Scientist: Which surface does this nanobody cover? Its target is a leucine-rich repeat protein from Vibrio.

Target: MTTHTLEVNDVKFDKETGTIVSYEADYRDIEIPSHFDNVEVRIIGRNAFCHNWITNIILPNTLQRLDYGALSMNFITHIVVPESVEFIGEYALYMEDAEIKVDILNENADVDYCAIHSPEYLDELEEEDEL

Starting nanobody: QVQLQESGGGLVQAGGSLRLSCAAAGRTSGIASVGWFRQAPGKEREFVGTMRLETGSTYYADSVKGRFIISRDNAKNTVYLQMNSLKPEDTAVYYCAAAQKIEAIDLYRLYWGQGTQVTVSS

Backbone model:
Amino acid sequence: MTTHTLEVNDVKFDKETGTIVSYEADYRDIEIPSHFDNVEVRIIGRNAFCHNWITNIILPNTLQRLDYGALSMNFITHIVVPESVEFIGEYALYMEDAEIKVDILNENADVDYCAIHSPEYLDELEEEDEL
Amino acid sequence: QVQLQESGGGLVQAGGSLRLSCAAAGRTSGIASVGWFRQAPGKEREFVGTMRLETGSTYYADSVKGRFIISRDNAKNTVYLQMNSLKPEDTAVYYCAAAQKIEAIDLYRLYWGQGTQVTVSS
């Protein structure tokens, strides 16, 4: 199993904001580099990697934001969110069938209540605890 | 949401072939991709291969590459897994899954079939 380091043609990349807009390749074990063509990767955009069958992703230390659904609906079981990340949006790390271990290195990051789990899942956990 | 049903499993001798079907019913719009997975007794579910429905692009696990072929029939809302040169280690329950858009939350979710047993005897 070999981790593939993404190249600029593997994504749609907005150089103005440093945003990955969408994943355009089929590799399942991937590393996002810190730069494409000397532009820092700062944002993983809305649904950018959603539903891409990914099992492992390594995030760059330049990353500042995971937007809505950014890595959602994949098969990631463990992810490290670098200290540089200041914001993790709704559903950004949501994996329907997998319990995901999320190591958020920035203890001050703004993490949406539903970044990892849906409201419905969280409500179900409350009902089980009340038994 | 989509409802998926696998079929075509069975018992086959090593070196043989089988074709599995994944038929979609219910709401079939908004499906971006279909994946095949398998699970042998006592093991974790293992990726087999995927197809992007818009382009027909396919991607396979190394263990099946060159032996398994994903195809589709749009008229029947069916995706196939052609399994050739089967080995005893291919013995498993095979599942299909579809990534379908849920418009209310602008997000894709995975929906799974119930599975079909494939047994490869030596």
């Amino acid at each position: 199993m070999t981790t593939h380091t993404l190249e600029v043609n593997d994504v749609k990349f907005d150089k103005e904001t440093g945003t990955i807009v969408s994943y355009e390749a089929d590799y399942r074990d991937i590393e996002i580099p810190s730069h494409f063509d000397n532009v820092e990767v700062r944002i993983i955009g809305r649904n950018a990697f959603c539903h891409n069958w990914i099992t492992n992703i390594i995030l760059p230390n330049t990353l500042q934001r995971l937007d809505y659904g950014a890595l959602s609906m994949n098969f990631i079981t463990h992810i490290v969110v670098p200290e540089s990340v200041e914001f993790i949006g709704e559903y950004a790390l949501y994996m329907e069938d997998a319990e995901i271990k999320v190591d958020i290195l920035n203890e001050n990051a703004d993490v949406d209540y539903c970044a990892i789990h849906s409201p419905e899942y969280l409500d179900e956990l409350e009902e089980e605890d009340e038994l | 949401q989509v409802q998926l049903q696998e079929s075509g499993g069975g018992l086959v001798q090593a070196g043989g072939s089988l074709r599995l079907s994944c038929a979609a019913a219910g709401r079939t719009s908004g499906i971006a991709s279909v994946g095949w997975f398998r699970q042998a007794p006592g093991k974790e579910r293992e990726f087999v291969g995927t197809m992007r429905l818009e382009t027909g692009s396919t991607y396979y696990a190394d263990s099946v590459k060159g032996r398994f072929i994903i195809s589709r029939d749009n008229a029947k809302n069916t995706v196939y897994l052609q399994m050739n040169s089967l080995k005893p280690e291919d013995t498993a329950v095979y599942y299909c899954a579809a990534a379908q858009k849920i418009e209310a939350i602008d997000l894709y979710r995975l929906y799974w079939g119930q599975g079909t047993q494939v047994t490869v005897s030596s």

Colleague: Mostly loops, with target W53 and F75 forming an aromatic patch and D26 and R46 offering charges. Numbering is sequential along each chain, not an antibody scheme. The structures and all effects on binding are computed predictions, plausible but unmeasured.

Scientist: What does A97F do in CDR3?

Colleague: The modelled interaction gets much weaker. Binder A97 rests against target W53, and with phenylalanine no reliable complex is predicted. There is probably no room for a ring.

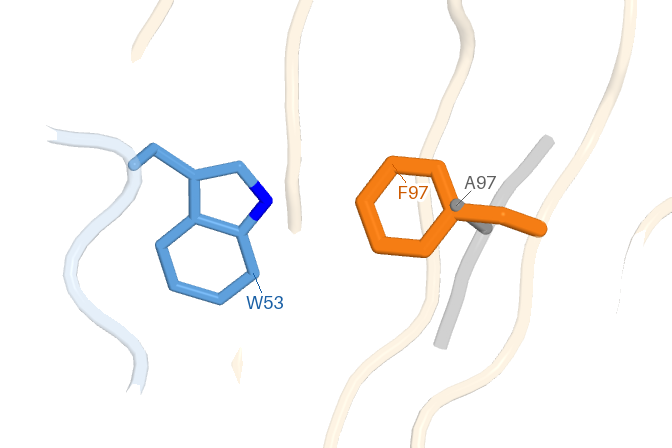
A97F beside target W53, with the old side chain gray, the new one orange and the target blue. In every panel, a dashed line is a polar contact in that particular model; the text goes by what most predictions agree on, which may be fewer bonds.

Scientist: And A104R, in the same loop?

Colleague: It scores far above the start and becomes the parent sequence, the basis for further mutations. Alanine had no steady partner, whereas arginine forms a salt bridge with target E128 and touches D129, so positive charge seems to suit this acidic stretch. Binder Q1, I102 and L107 also gain contacts there.

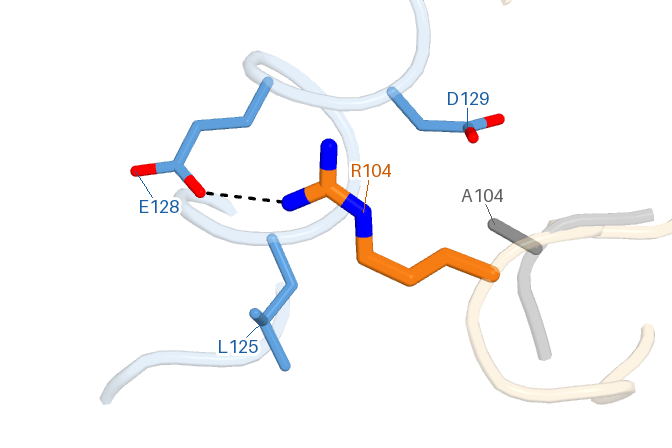
A104R with target L125, E128 and D129.

Scientist: What about R104S, L107Y and L110F together?

Colleague: That step scores far below the parent sequence, with no dependable binding geometry. Serine cannot keep the salt bridge, and larger rings may crowd the places where binder L107 met target Y91 and L122, and L110 met W53 and F75.

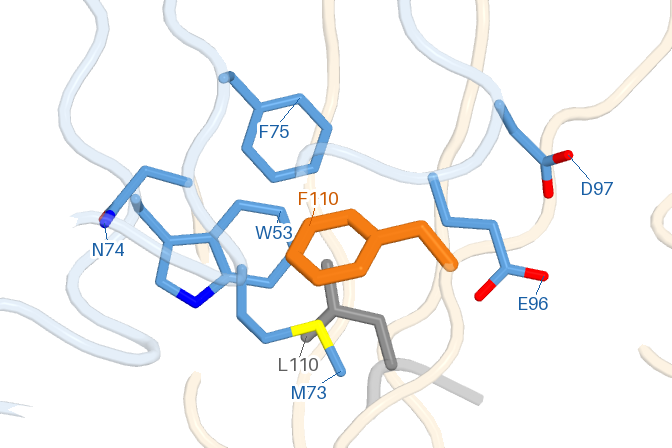
L110F among target W53, M73, F75 and their neighbours.

Scientist: How does E103P fare?

Colleague: The modelled interaction weakens greatly. Either residue only grazes target D129, but binder I102 loses target E126, and the I105 backbone loses its hydrogen bond to target Y68. Proline may reshape CDR3.

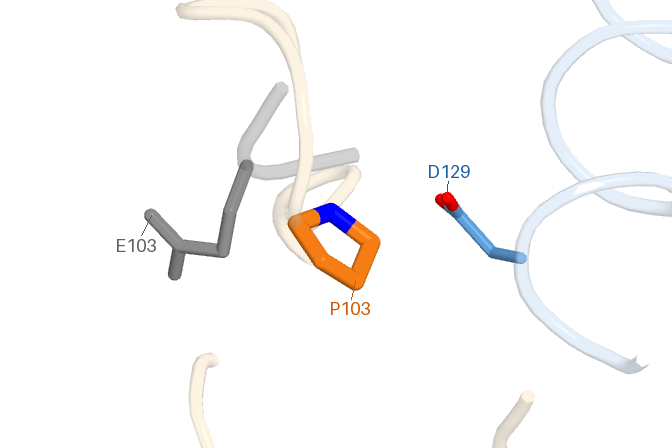
E103P near target D129.

Scientist: And G56N, in CDR2?

Colleague: It scores about level and is not kept. Neither glycine nor asparagine consistently reaches the target.

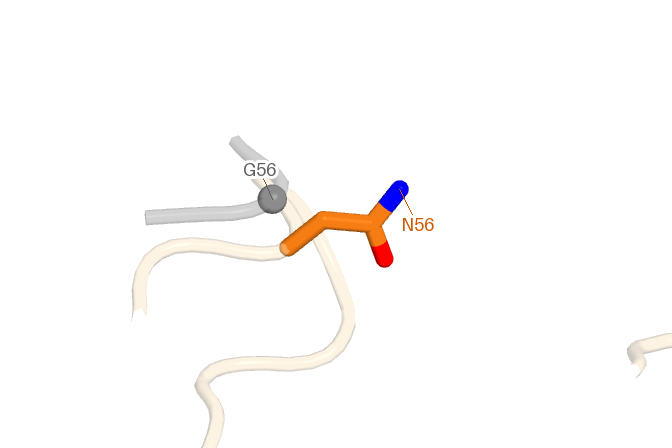
G56N, with no target residue close enough to draw.

Scientist: Suppose A97F comes with Y108S and Y111N?

Colleague: The modelled interaction is far weaker, and the nanobody's placement is uncertain. Besides the possible crowding at target W53, this removes the ring that binder Y108 laid against target C50 and H51, and the Y111 side chain that hydrogen-bonded to target E126.

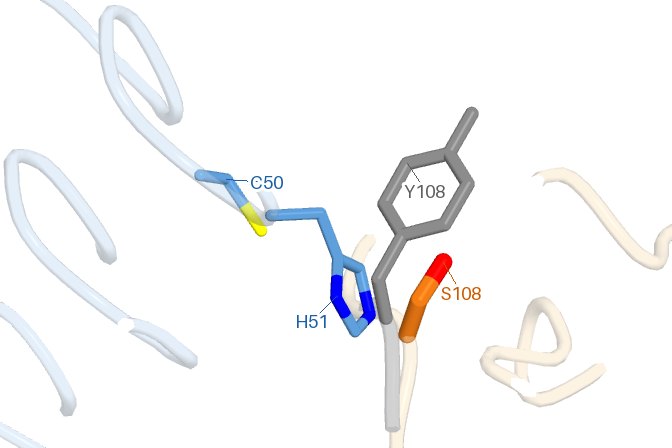
Y108S beside target C50 and H51.

Scientist: What follows from Y59R, Y108N and Y111R?

Colleague: They score far below the parent sequence, without a trustworthy complex. The same CDR3 tyrosines go, as does binder Y59, which lay against target D26 and R28. Arginine there might be repelled by R28, but the effects cannot be separated.

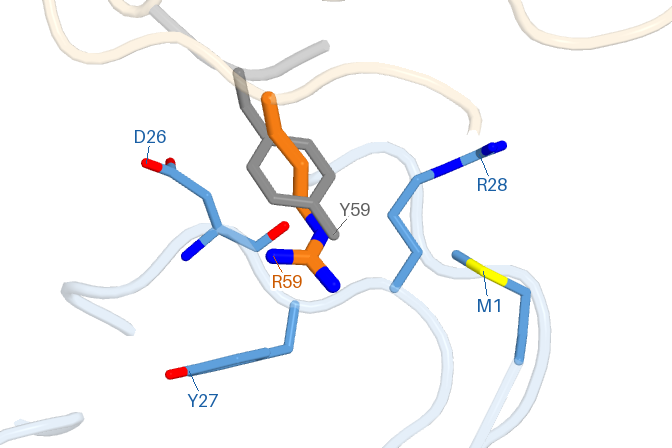
Y59R with target M1, D26, Y27 and R28.

Scientist: How about S33D, Y59H and R109Y?

Colleague: The modelled interaction becomes much weaker, leaving no clear arrangement. Binder S33, in CDR1, hydrogen-bonded to target W53, while R109 made salt bridges with target E96, D123 and E126. Adding an acid and removing that arginine probably suits an acidic target poorly, and histidine may also disturb the Y59 packing.

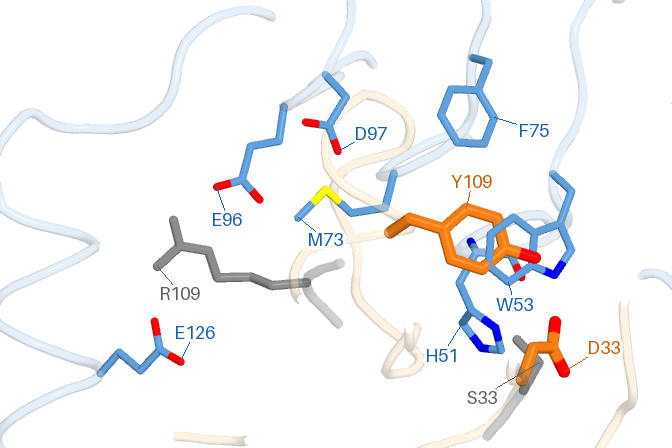
R109Y and S33D laid onto the earlier design's pose, with target W53, E96 and E126 among the residues drawn.

Scientist: And R109Y with R104Y and D106I?

Colleague: This also scores far below, with no credible docking. Binder D106 paired with target R46 and hydrogen-bonded to N47. Every mutation here removes a charge that had a partner, which plausibly explains the drop.

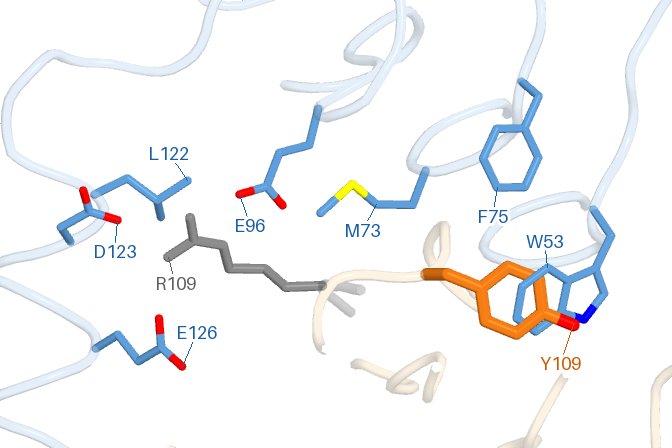
R109Y laid onto the earlier design's pose, near target M73, E96, D123 and E126.

Scientist: What do V34P, R104K and Y111N give?

Colleague: A weaker modelled interaction. Lysine keeps the bridge to target E128 but loses D129, and asparagine hardly reaches E126. Binder position 34 only brushes target W53 either way. Binder T50 gains a hydrogen bond to W53, but S33 loses its own, A97 loses its packing, and W112 leaves target F75, suggesting a disturbed aromatic patch.

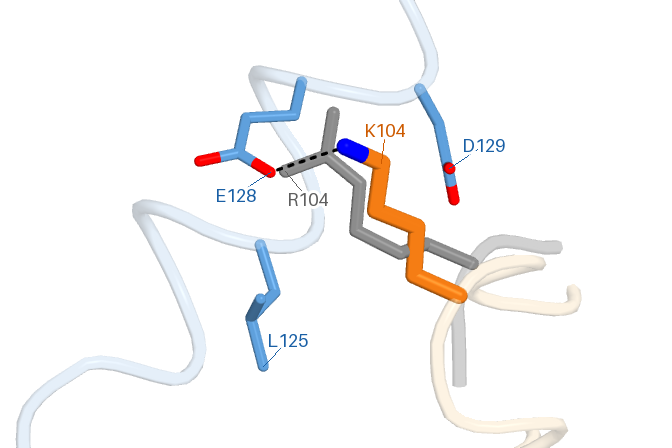
R104K with target L125, E128 and D129.

Scientist: What about G56N, A99Y and E103P?

Colleague: The modelled interaction gets much stronger, and this becomes the parent sequence, retaining R104. Binder A99 touched only target H51; tyrosine also covers W53 and M73 and hydrogen-bonds to the M73 backbone. P103 now rests on target E126, and binder I102, R104 and I105 gain packing on target L125 or Y91, although contacts with target Y68 and E130 go, and binder L107 leaves target L122. Since G56N alone was neutral and E103P alone harmful, tyrosine is the likeliest contributor, but the mutations may cooperate.

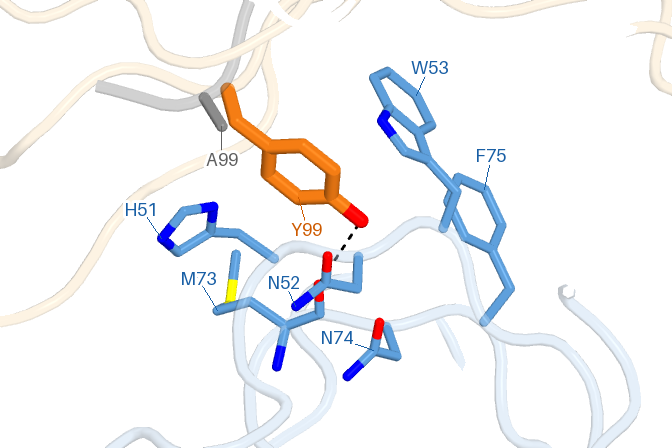
A99Y among target H51, W53, M73 and nearby residues.

Scientist: From there, what does Y59F change?

Colleague: The modelled interaction is about the same, so tyrosine stays. Phenylalanine still meets target D26 and adds Y27 and R28, suggesting that the hydroxyl is dispensable.

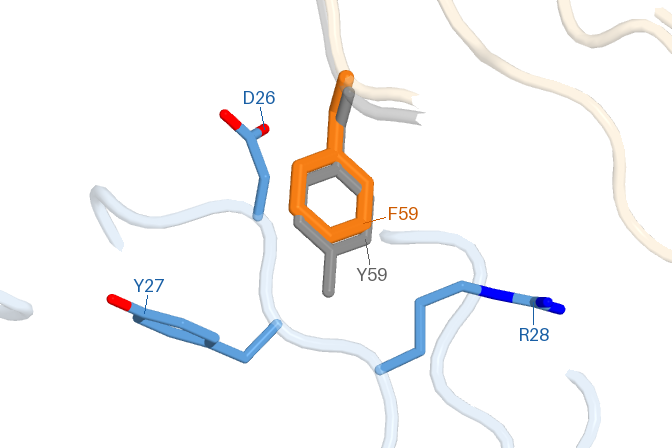
Y59F beside target D26, Y27 and R28.

Scientist: And R27Q, S33N and Y108F?

Colleague: That step scores level with the parent sequence and is not carried forward. Binder position 27 has no steady contact, and F108 keeps the packing on target H51. N33 still lies against target W53 but hydrogen-bonds to the H51 backbone instead, while binder T50 bonds to W53. Binder I102 and I105 lose some packing, with no evident net cost.

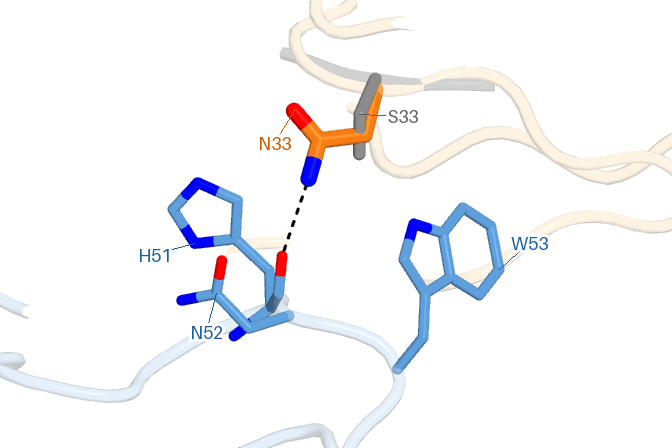
S33N with target H51, N52 and W53.

Scientist: What about R27N alone, in CDR1?

Colleague: It scores about the same, and the parent sequence stands. Neither residue holds the target. Contacts between CDR3 and target L125 and E126 thin out while binder R104 picks up D129, so some of that packing may be interchangeable.

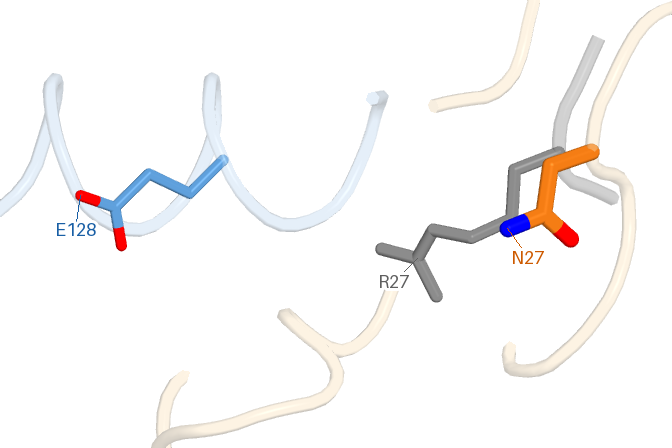
R27N with target E128.

Scientist: How do Y99R, I102R and R104A fare?

Colleague: They score far below the parent sequence, and no convincing complex emerges. The ring on target H51, W53 and M73 is gone, as are the side chains that met target L122 and L125. Arginines probably fit these largely nonpolar contacts poorly.

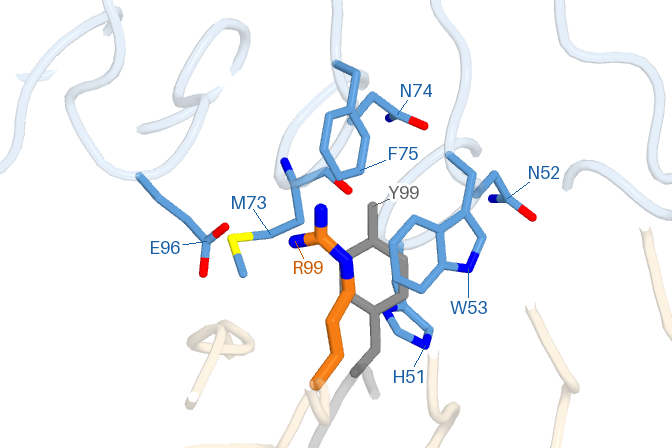
Y99R among target H51, W53, M73 and E96.

Scientist: And Y99N, I102M and Y108W?

Colleague: The modelled interaction weakens sharply. N99 still touches target H51 and W53 but loses M73, and M102 lets go of L122 and L125. W108 spreads from target H51 onto C50 and M73, and binder D106 and L110 gain contacts, but P103, R104 and I105 lose packing. The gains apparently do not make up for the losses.

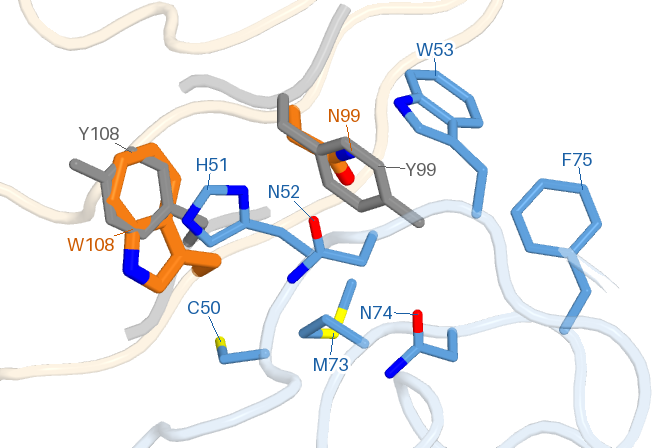
Y99N and Y108W with target C50, H51, W53 and M73.

Scientist: What happens with S33F, G35I and R52Q?

Colleague: The variant scores far below the parent sequence and cannot be placed reliably. Binder S33 bonded to target W53 and G35 just skimmed it, so bulky replacements may collide with the ring. Glutamine also forfeits the salt bridge from binder R52 to target D26, and may lose its hydrogen bonds to N52 and the A25 backbone.

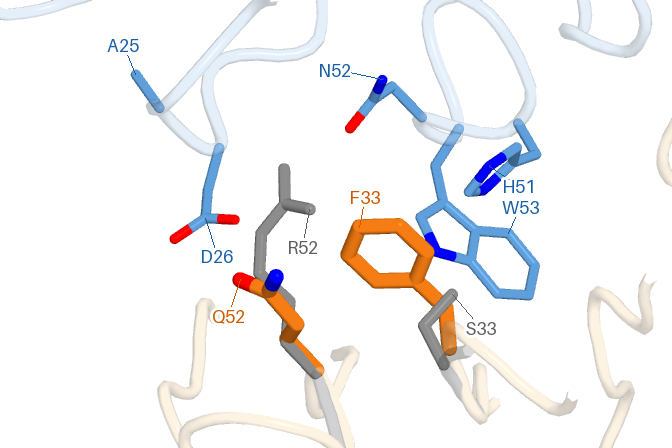
R52Q and S33F laid onto the earlier design's pose, with target A25, D26, H51, N52 and W53.

Scientist: Which design comes out best overall?

Colleague: The one carrying G56N, A99Y, E103P and A104R. It scores far above the start, with a confidently predicted interface.

Final nanobody: QVQLQESGGGLVQAGGSLRLSCAAAGRTSGIASVGWFRQAPGKEREFVGTMRLETNSTYYADSVKGRFIISRDNAKNTVYLQMNSLKPEDTAVYYCAAYQKIPRIDLYRLYWGQGTQVTVSS

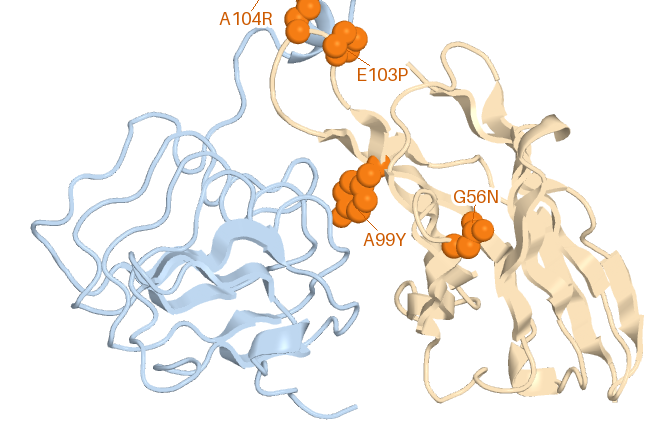
The whole final complex, target pale blue and binder pale orange, with side chains that differ from the start as orange spheres.

Scientist: So what does this target want from a binder?

Colleague: The predictions favor a close fit around target W53 and F75: small residues at binder 33, 35 and 97, hydrophobic F37, L110 and W112, and a tyrosine at 99 that reaches target M73. At binder 59 and 108, either tyrosine or phenylalanine appears to serve.

Around that patch they favor matched charges, with binder R52 facing target D26, D106 facing R46, and R109 facing E96, D123 and E126. Binder I102 and Y111 lie along the target's helix. Arginine is favored at 104, near the acidic tail, although in the final model it rests on target L125.

They disfavor a large ring at 97, and proline at 103 on its own. Stripping paired charges or replacing interface tyrosines with nonaromatic residues also looks costly, though that evidence comes only from combined mutations.